Interviewer: The target is a CENP-V/GFA domain-containing protein from Naegleria.

Target sequence: MQILTFSCHCGFMQCETAQSPESLQNLQVLDCNCSICKKKGFLHHIVSESNFVLKSPSSLSDLGCYTFQTHVAKHYFCPKCGICTFYKPRSNPDGWSVNMRCIVDECKVDYQVEKFDGENWEENAAAIKHLSE

Starting minibinder: GEEVVVRFSFDTKGDARIVYERGKDPREVLRELKKLRKEALETRDFFLEEARERGDKKLARQIEKRRKYMEKVFKKALKEVEEEIEEAERRQ

Folding the sequences together gives this model.
Amino acid sequence: MQILTFSCHCGFMQCETAQSPESLQNLQVLDCNCSICKKKGFLHHIVSESNFVLKSPSSLSDLGCYTFQTHVAKHYFCPKCGICTFYKPRSNPDGWSVNMRCIVDECKVDYQVEKFDGENWEENAAAIKHLSE
Amino acid sequence: GEEVVVRFSFDTKGDARIVYERGKDPREVLRELKKLRKEALETRDFFLEEARERGDKKLARQIEKRRKYMEKVFKKALKEVEEEIEEAERRQ
């Protein structure tokens, strides 16, 4: 097991994920083409709830939160520096999506970036539901 | 997949819940729930051990509190599924 640590720019918004040796050998990161993901520059490291810890702040209520359309996805962001370090995606509401671009310099991991067609969400969401299991 | 999938999550209010598809075989749900509980609590123990090793007392207390809550949620879910199985067996 290895801890991966993620932070916004100012350090206020931080989380940790836990990865098995098997997961690290085949670490999958998704590049979603939907509008909000492109505008955020977000690389999706999707994890289960059990593999995620909110390190800072102590409560999600201290974070900025943006929702739209169905209001299922909870787009959290740092209220101080604005960085979208992690969020609750519509595709995996039982887990988290963590922005791999926010990984701290002390963490060295290899990962593969795979394209995900979020513009055809209904057809493709089922293919990634297992990532938060 | 075709297998039963059982998930643990926190909702937007911070309440924990166990999520699975309705109408699934309760014996298979029980098996997957026990597996999920073991993996989830072991992973929480790993996070806790690492936080303590780094001296991060605030994070360690936060993880401990959530672990205890998760354990309560799993215990309740296991009891509910076990009762469902027992009731089905009594009706046979």

All structures and binding effects here come from calculation, not experiment.

The first trial makes F47→S and K58→S in the binder. What happens?

Designer: F47, on helix 1, lies against target I3, E16, T17, A18, N51, F52 and V53, while K58 only grazes target S58. Predicted binding is far weaker, with no reliable pose. Losing the large ring is the likely cause, though the mutations aren't separated.

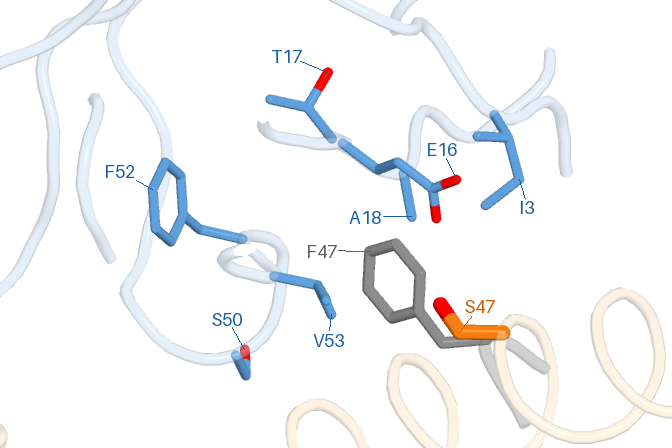
F47→S overlaid on the earlier pose, with the old side chain gray, the new one orange and target residues, including I3, A18 and V53, blue. Each close-up shows one of several predicted models, with close polar atoms joined by dashes; the text follows the consensus of the predictions, so the two can differ.

Interviewer: What about S9→T, A40→M, T43→L and F47→N?

Designer: Besides F47's patch, S9 touches target D94, A40 skims target S50 and T43 meets target N51. The calculation strongly disfavors this set and cannot place it confidently. A small polar residue at 47 probably leaves the hydrophobic patch uncovered.

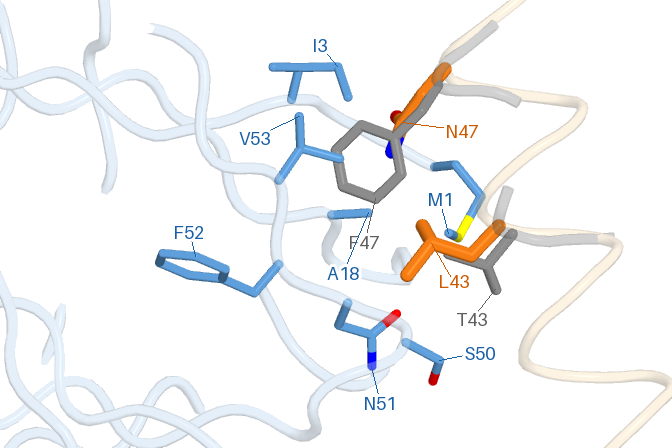
F47→N and T43→L overlaid on the earlier pose, near target M1, I3, N51 and V53.

Interviewer: And E50→M alone?

Designer: E50 rests against target I3. Predicted binding is about the same, so the starting design remains the current lead. Methionine also meets I3, suggesting that this contact needs no charge.

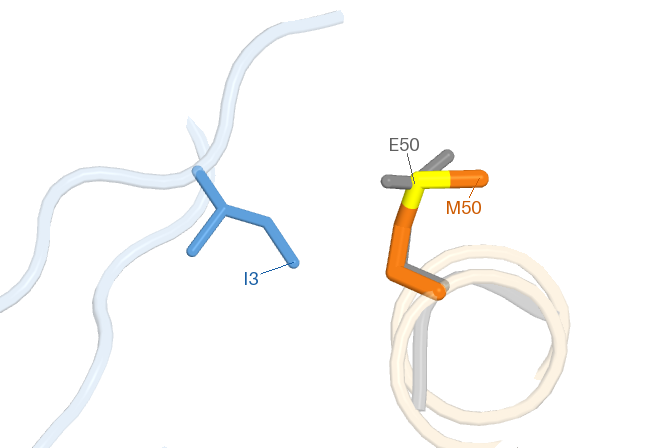
E50→M beside target I3.

Interviewer: How do D56→E and Q62→R fare?

Designer: D56, in a loop, hardly reaches target K55, and Q62, on helix 2, hydrogen-bonds to the target's L54 backbone. The pair is favored by the calculation and becomes the current lead. E56 forms a salt bridge with K55, although it nears the like-charged target E16. R62 bonds to the backbone of both L54 and K55 and touches target S58. Longer reach may help at either position.

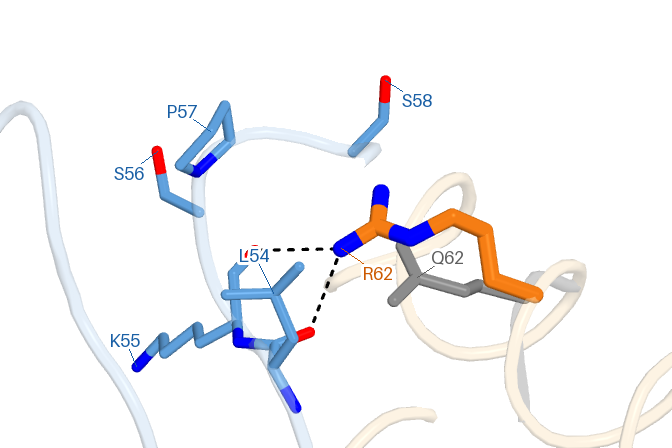
Q62→R alongside target L54 through S58.

Interviewer: What does R44→Q do?

Designer: R44, on helix 1, hydrogen-bonds to the target's F52 backbone. The predicted effect is neutral, and the mutation isn't kept. Q44 bonds to the target's S50 backbone, while binder R66 picks up the backbone of target E49 and F52, perhaps compensating.

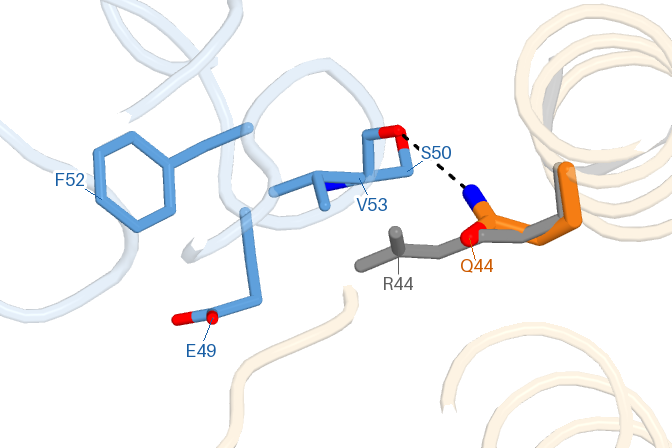
R44→Q near target E49, S50 and F52.

Interviewer: And R7→N, A40→L, F47→V and L59→Q?

Designer: R7 forms salt bridges with target D94 and E133, and L59 leans on target K55. A40 and F47 sit as before. This is a much poorer predicted binder, without a dependable pose. Valine may be too small to replace the ring despite being hydrophobic, but the other mutations could contribute.

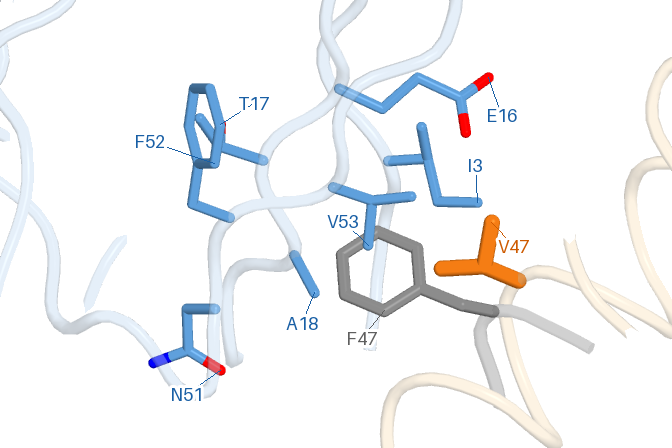
F47→V among target I3, A18, F52 and V53.

Interviewer: What about F10→R?

Designer: F10, on strand 1, touches target E49 and hydrogen-bonds to it through its own backbone. Predicted binding hardly moves, so the current lead stands. R10 makes a salt bridge with E49, but binder R7 loses its bridge to target E133, possibly an even trade.

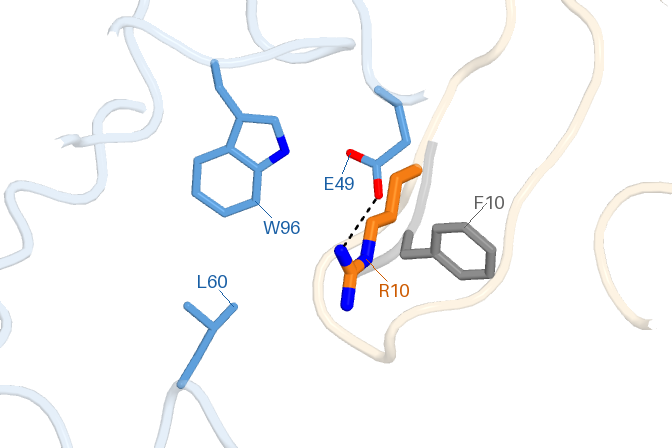
F10→R with target E49, L60 and W96.

Interviewer: Next come V5→A, F47→L, E50→S and R62→E.

Designer: V5 touches target E133, F47 and E50 share target I3, and R62 holds the target backbone at L54 and K55. The variant is inferior by the score. Leucine keeps only target I3, A18 and V53 from the ring's patch, binder S50 scarcely reaches I3, and A5 and E62 make no lasting contact. Glutamate cannot donate arginine's hydrogen bonds, so several losses probably add up.

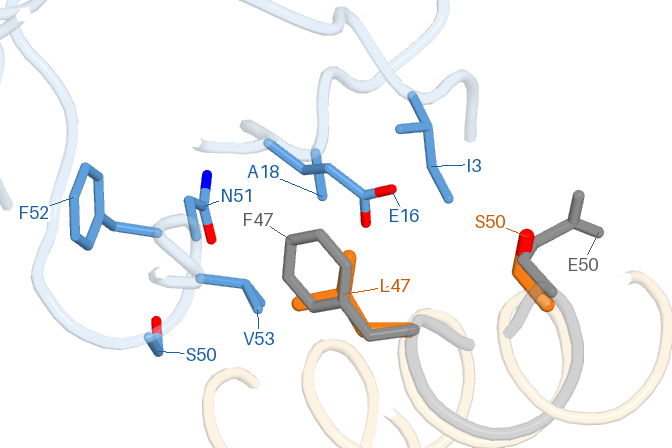
F47→L and E50→S near target I3, A18 and V53.

Interviewer: What happens with L59→Y?

Designer: L59, on helix 2, lies against target K55. Predicted binding is stronger, and this becomes the current lead. Tyrosine keeps that contact, extends over target V53 and E16, and hydrogen-bonds to E16. The ring seems to cover these strands more fully.

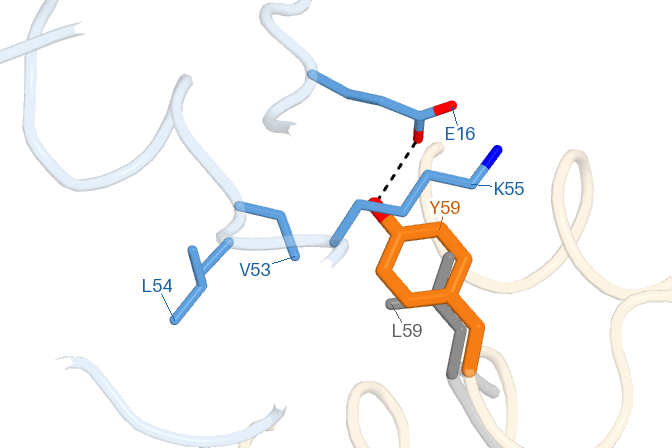
L59→Y beside target E16, V53 and K55.

Interviewer: And A40→F with Y59→F?

Designer: A40 is at the edge of target S50, while Y59 spans target E16, V53 and K55. The score is essentially level, so neither is adopted. F40 settles against S50, and F59 keeps tyrosine's packing without the hydrogen bond. That suggests the ring matters more than the hydroxyl, although F40 could mask a loss.

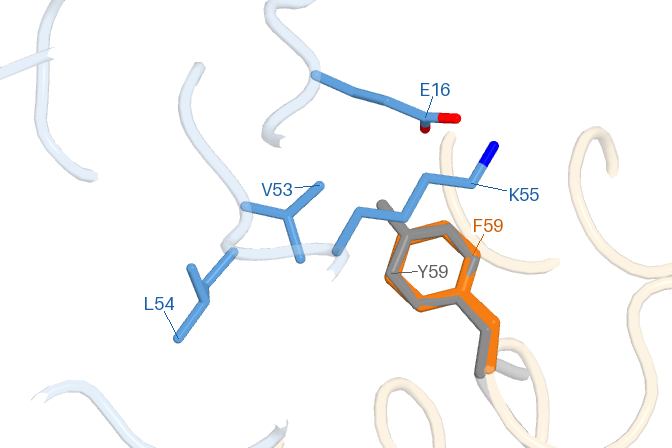
Y59→F beside target E16, V53 and K55.

Interviewer: How about F8→H?

Designer: F8, on strand 1, presses against target E49. The predicted effect is negative. Histidine only brushes target E49 and D94, and binder F10 loses its backbone hydrogen bond to E49. The phenyl ring may help hold this strand in position.

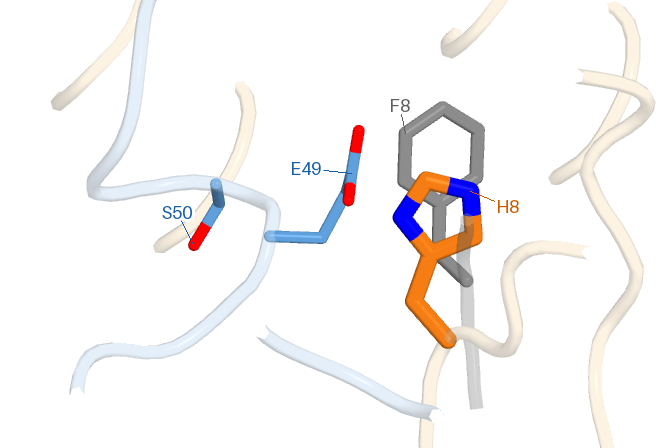
F8→H near target E49 and S50.

Interviewer: And next door, S9→M?

Designer: In the current lead, S9 has just a glancing contact with target E49. The calculation shows no real preference, and serine stays. Methionine reaches target D94, but nonpolar contact with an acidic residue apparently adds little.

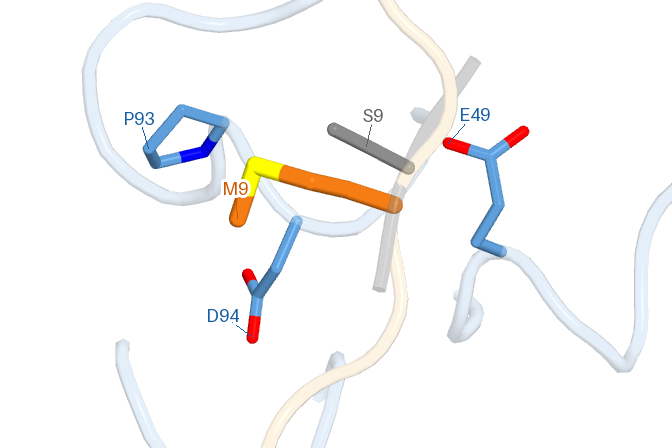
S9→M near target E49, P93 and D94.

Interviewer: What does F8→I give?

Designer: It again replaces the ring lying on target E49, and it gives a poorer predicted binder. Isoleucine merely skims target E49, S50 and D94, and the F10 backbone bond disappears again. Taken with histidine, this suggests that phenylalanine's size and shape matter, beyond being aromatic or hydrophobic.

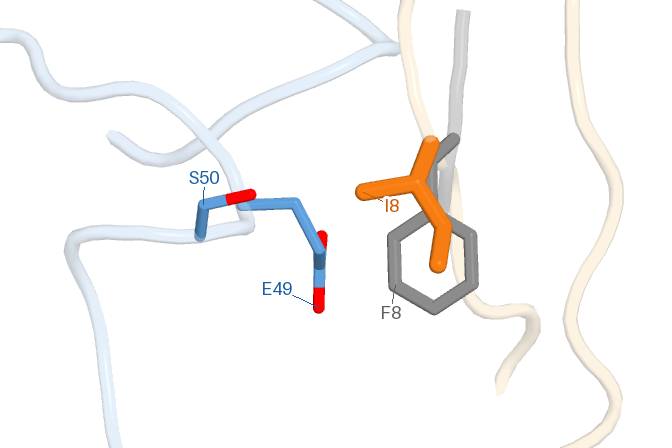
F8→I near target E49 and S50.

Interviewer: Now take S9→D, R44→H, E56→R and I63→V.

Designer: S9 grazes target E49, R44 bonds to the target backbone at E49 and F52, E56 pairs with target K55, and I63 touches target V53. Predicted binding is much weaker. H44 rests on target S50 without those bonds, D9 and V63 have no stable contact, and R56 puts positive charge beside K55. Repulsion and lost hydrogen bonds plausibly both contribute.

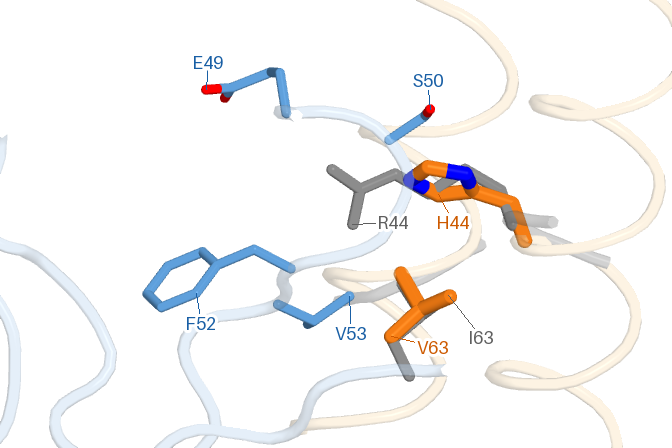
R44→H and I63→V near target E49, S50, F52 and V53.

Interviewer: What about F10→R, K24→A, R44→Q and E50→M?

Designer: F10 contacts target E49, R44 the backbone of target E49 and F52, and E50 target I3. K24, in a loop, has no regular target partner. The combination is superior by the score and becomes the current lead. R10 touches E49, M50 stays on I3, and A24 remains uninvolved. Q44 bonds to the target's S50 backbone, while binder R66 takes over the E49 and F52 backbone and forms a salt bridge with E49.

The mutations at 10, 44 and 50 were each neutral alone on earlier leads, and K24→A has no separate trial. Small gains may add up, but the contacts don't settle why.

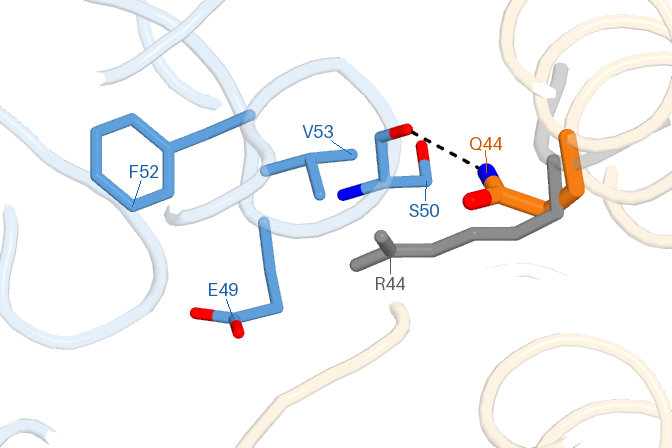
R44→Q with target E49, S50, F52 and V53.

Interviewer: And S9→F, F46→Y, E56→H and R62→F?

Designer: S9 now hydrogen-bonds to target D94, and F46 covers target M1, Q2 and I3. E56 pairs with target K55, and R62 holds the neighboring backbone. This set is heavily disfavored by the calculation, and the pose shifts. F9 moves to target E133, H56 to target S58 and F62 to target E49, while Y46 keeps I3 and bonds to target E16. Losing the polar links around K55 may let the binder slide, though no mutation is isolated.

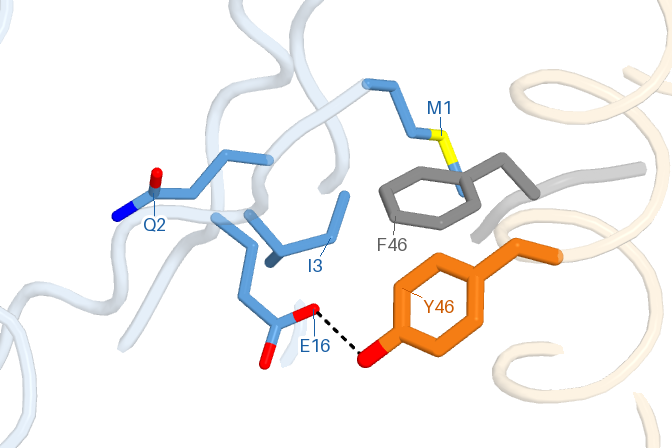
F46→Y near target M1, Q2, I3 and E16.

Interviewer: Which design is best overall?

Designer: The one carrying F10→R, K24→A, R44→Q, E50→M, D56→E, L59→Y and Q62→R. It is a far better predicted binder than the start, with a confidently modelled interface.

Its sequence: GEEVVVRFSRDTKGDARIVYERGADPREVLRELKKLRKEALETQDFFLEMARERGEKKYARRIEKRRKYMEKVFKKALKEVEEEIEEAERRQ

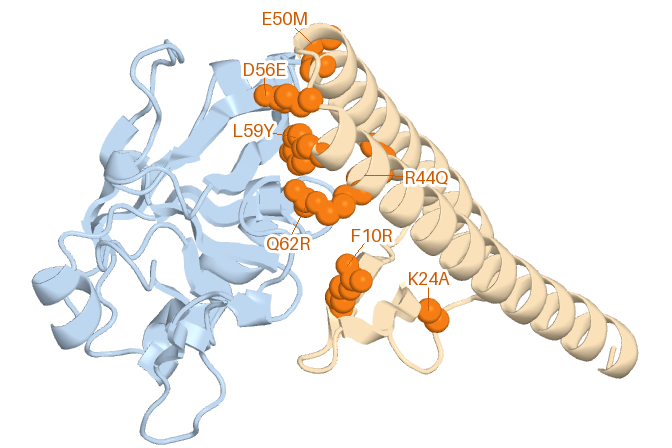
The final complex, with the target pale blue, the binder pale orange and side chains that differ from the start as orange spheres.

Interviewer: What does this target want from a binder?

Designer: The predictions favor aromatic rings across its strands: phenylalanine at binder position 47 over target I3, A18 and V53, flanked by F46, and tyrosine, or perhaps phenylalanine, at 59 over target E16, V53 and K55. They also favor phenylalanine at 8 against target E49.

Around these, they favor long polar side chains, with glutamate at 56 facing target K55 and arginine at 62 donating hydrogen bonds to the target backbone. Binder R66 does likewise and R7 pairs with target D94, though neither is tested alone. Binder positions 9, 10, 44 and 50 tolerate some variation.

The calculations argue against histidine or isoleucine at 8 and, on evidence from combined mutations, against shrinking 47, putting positive charge at 56 or removing the hydrogen-bond donor at 62.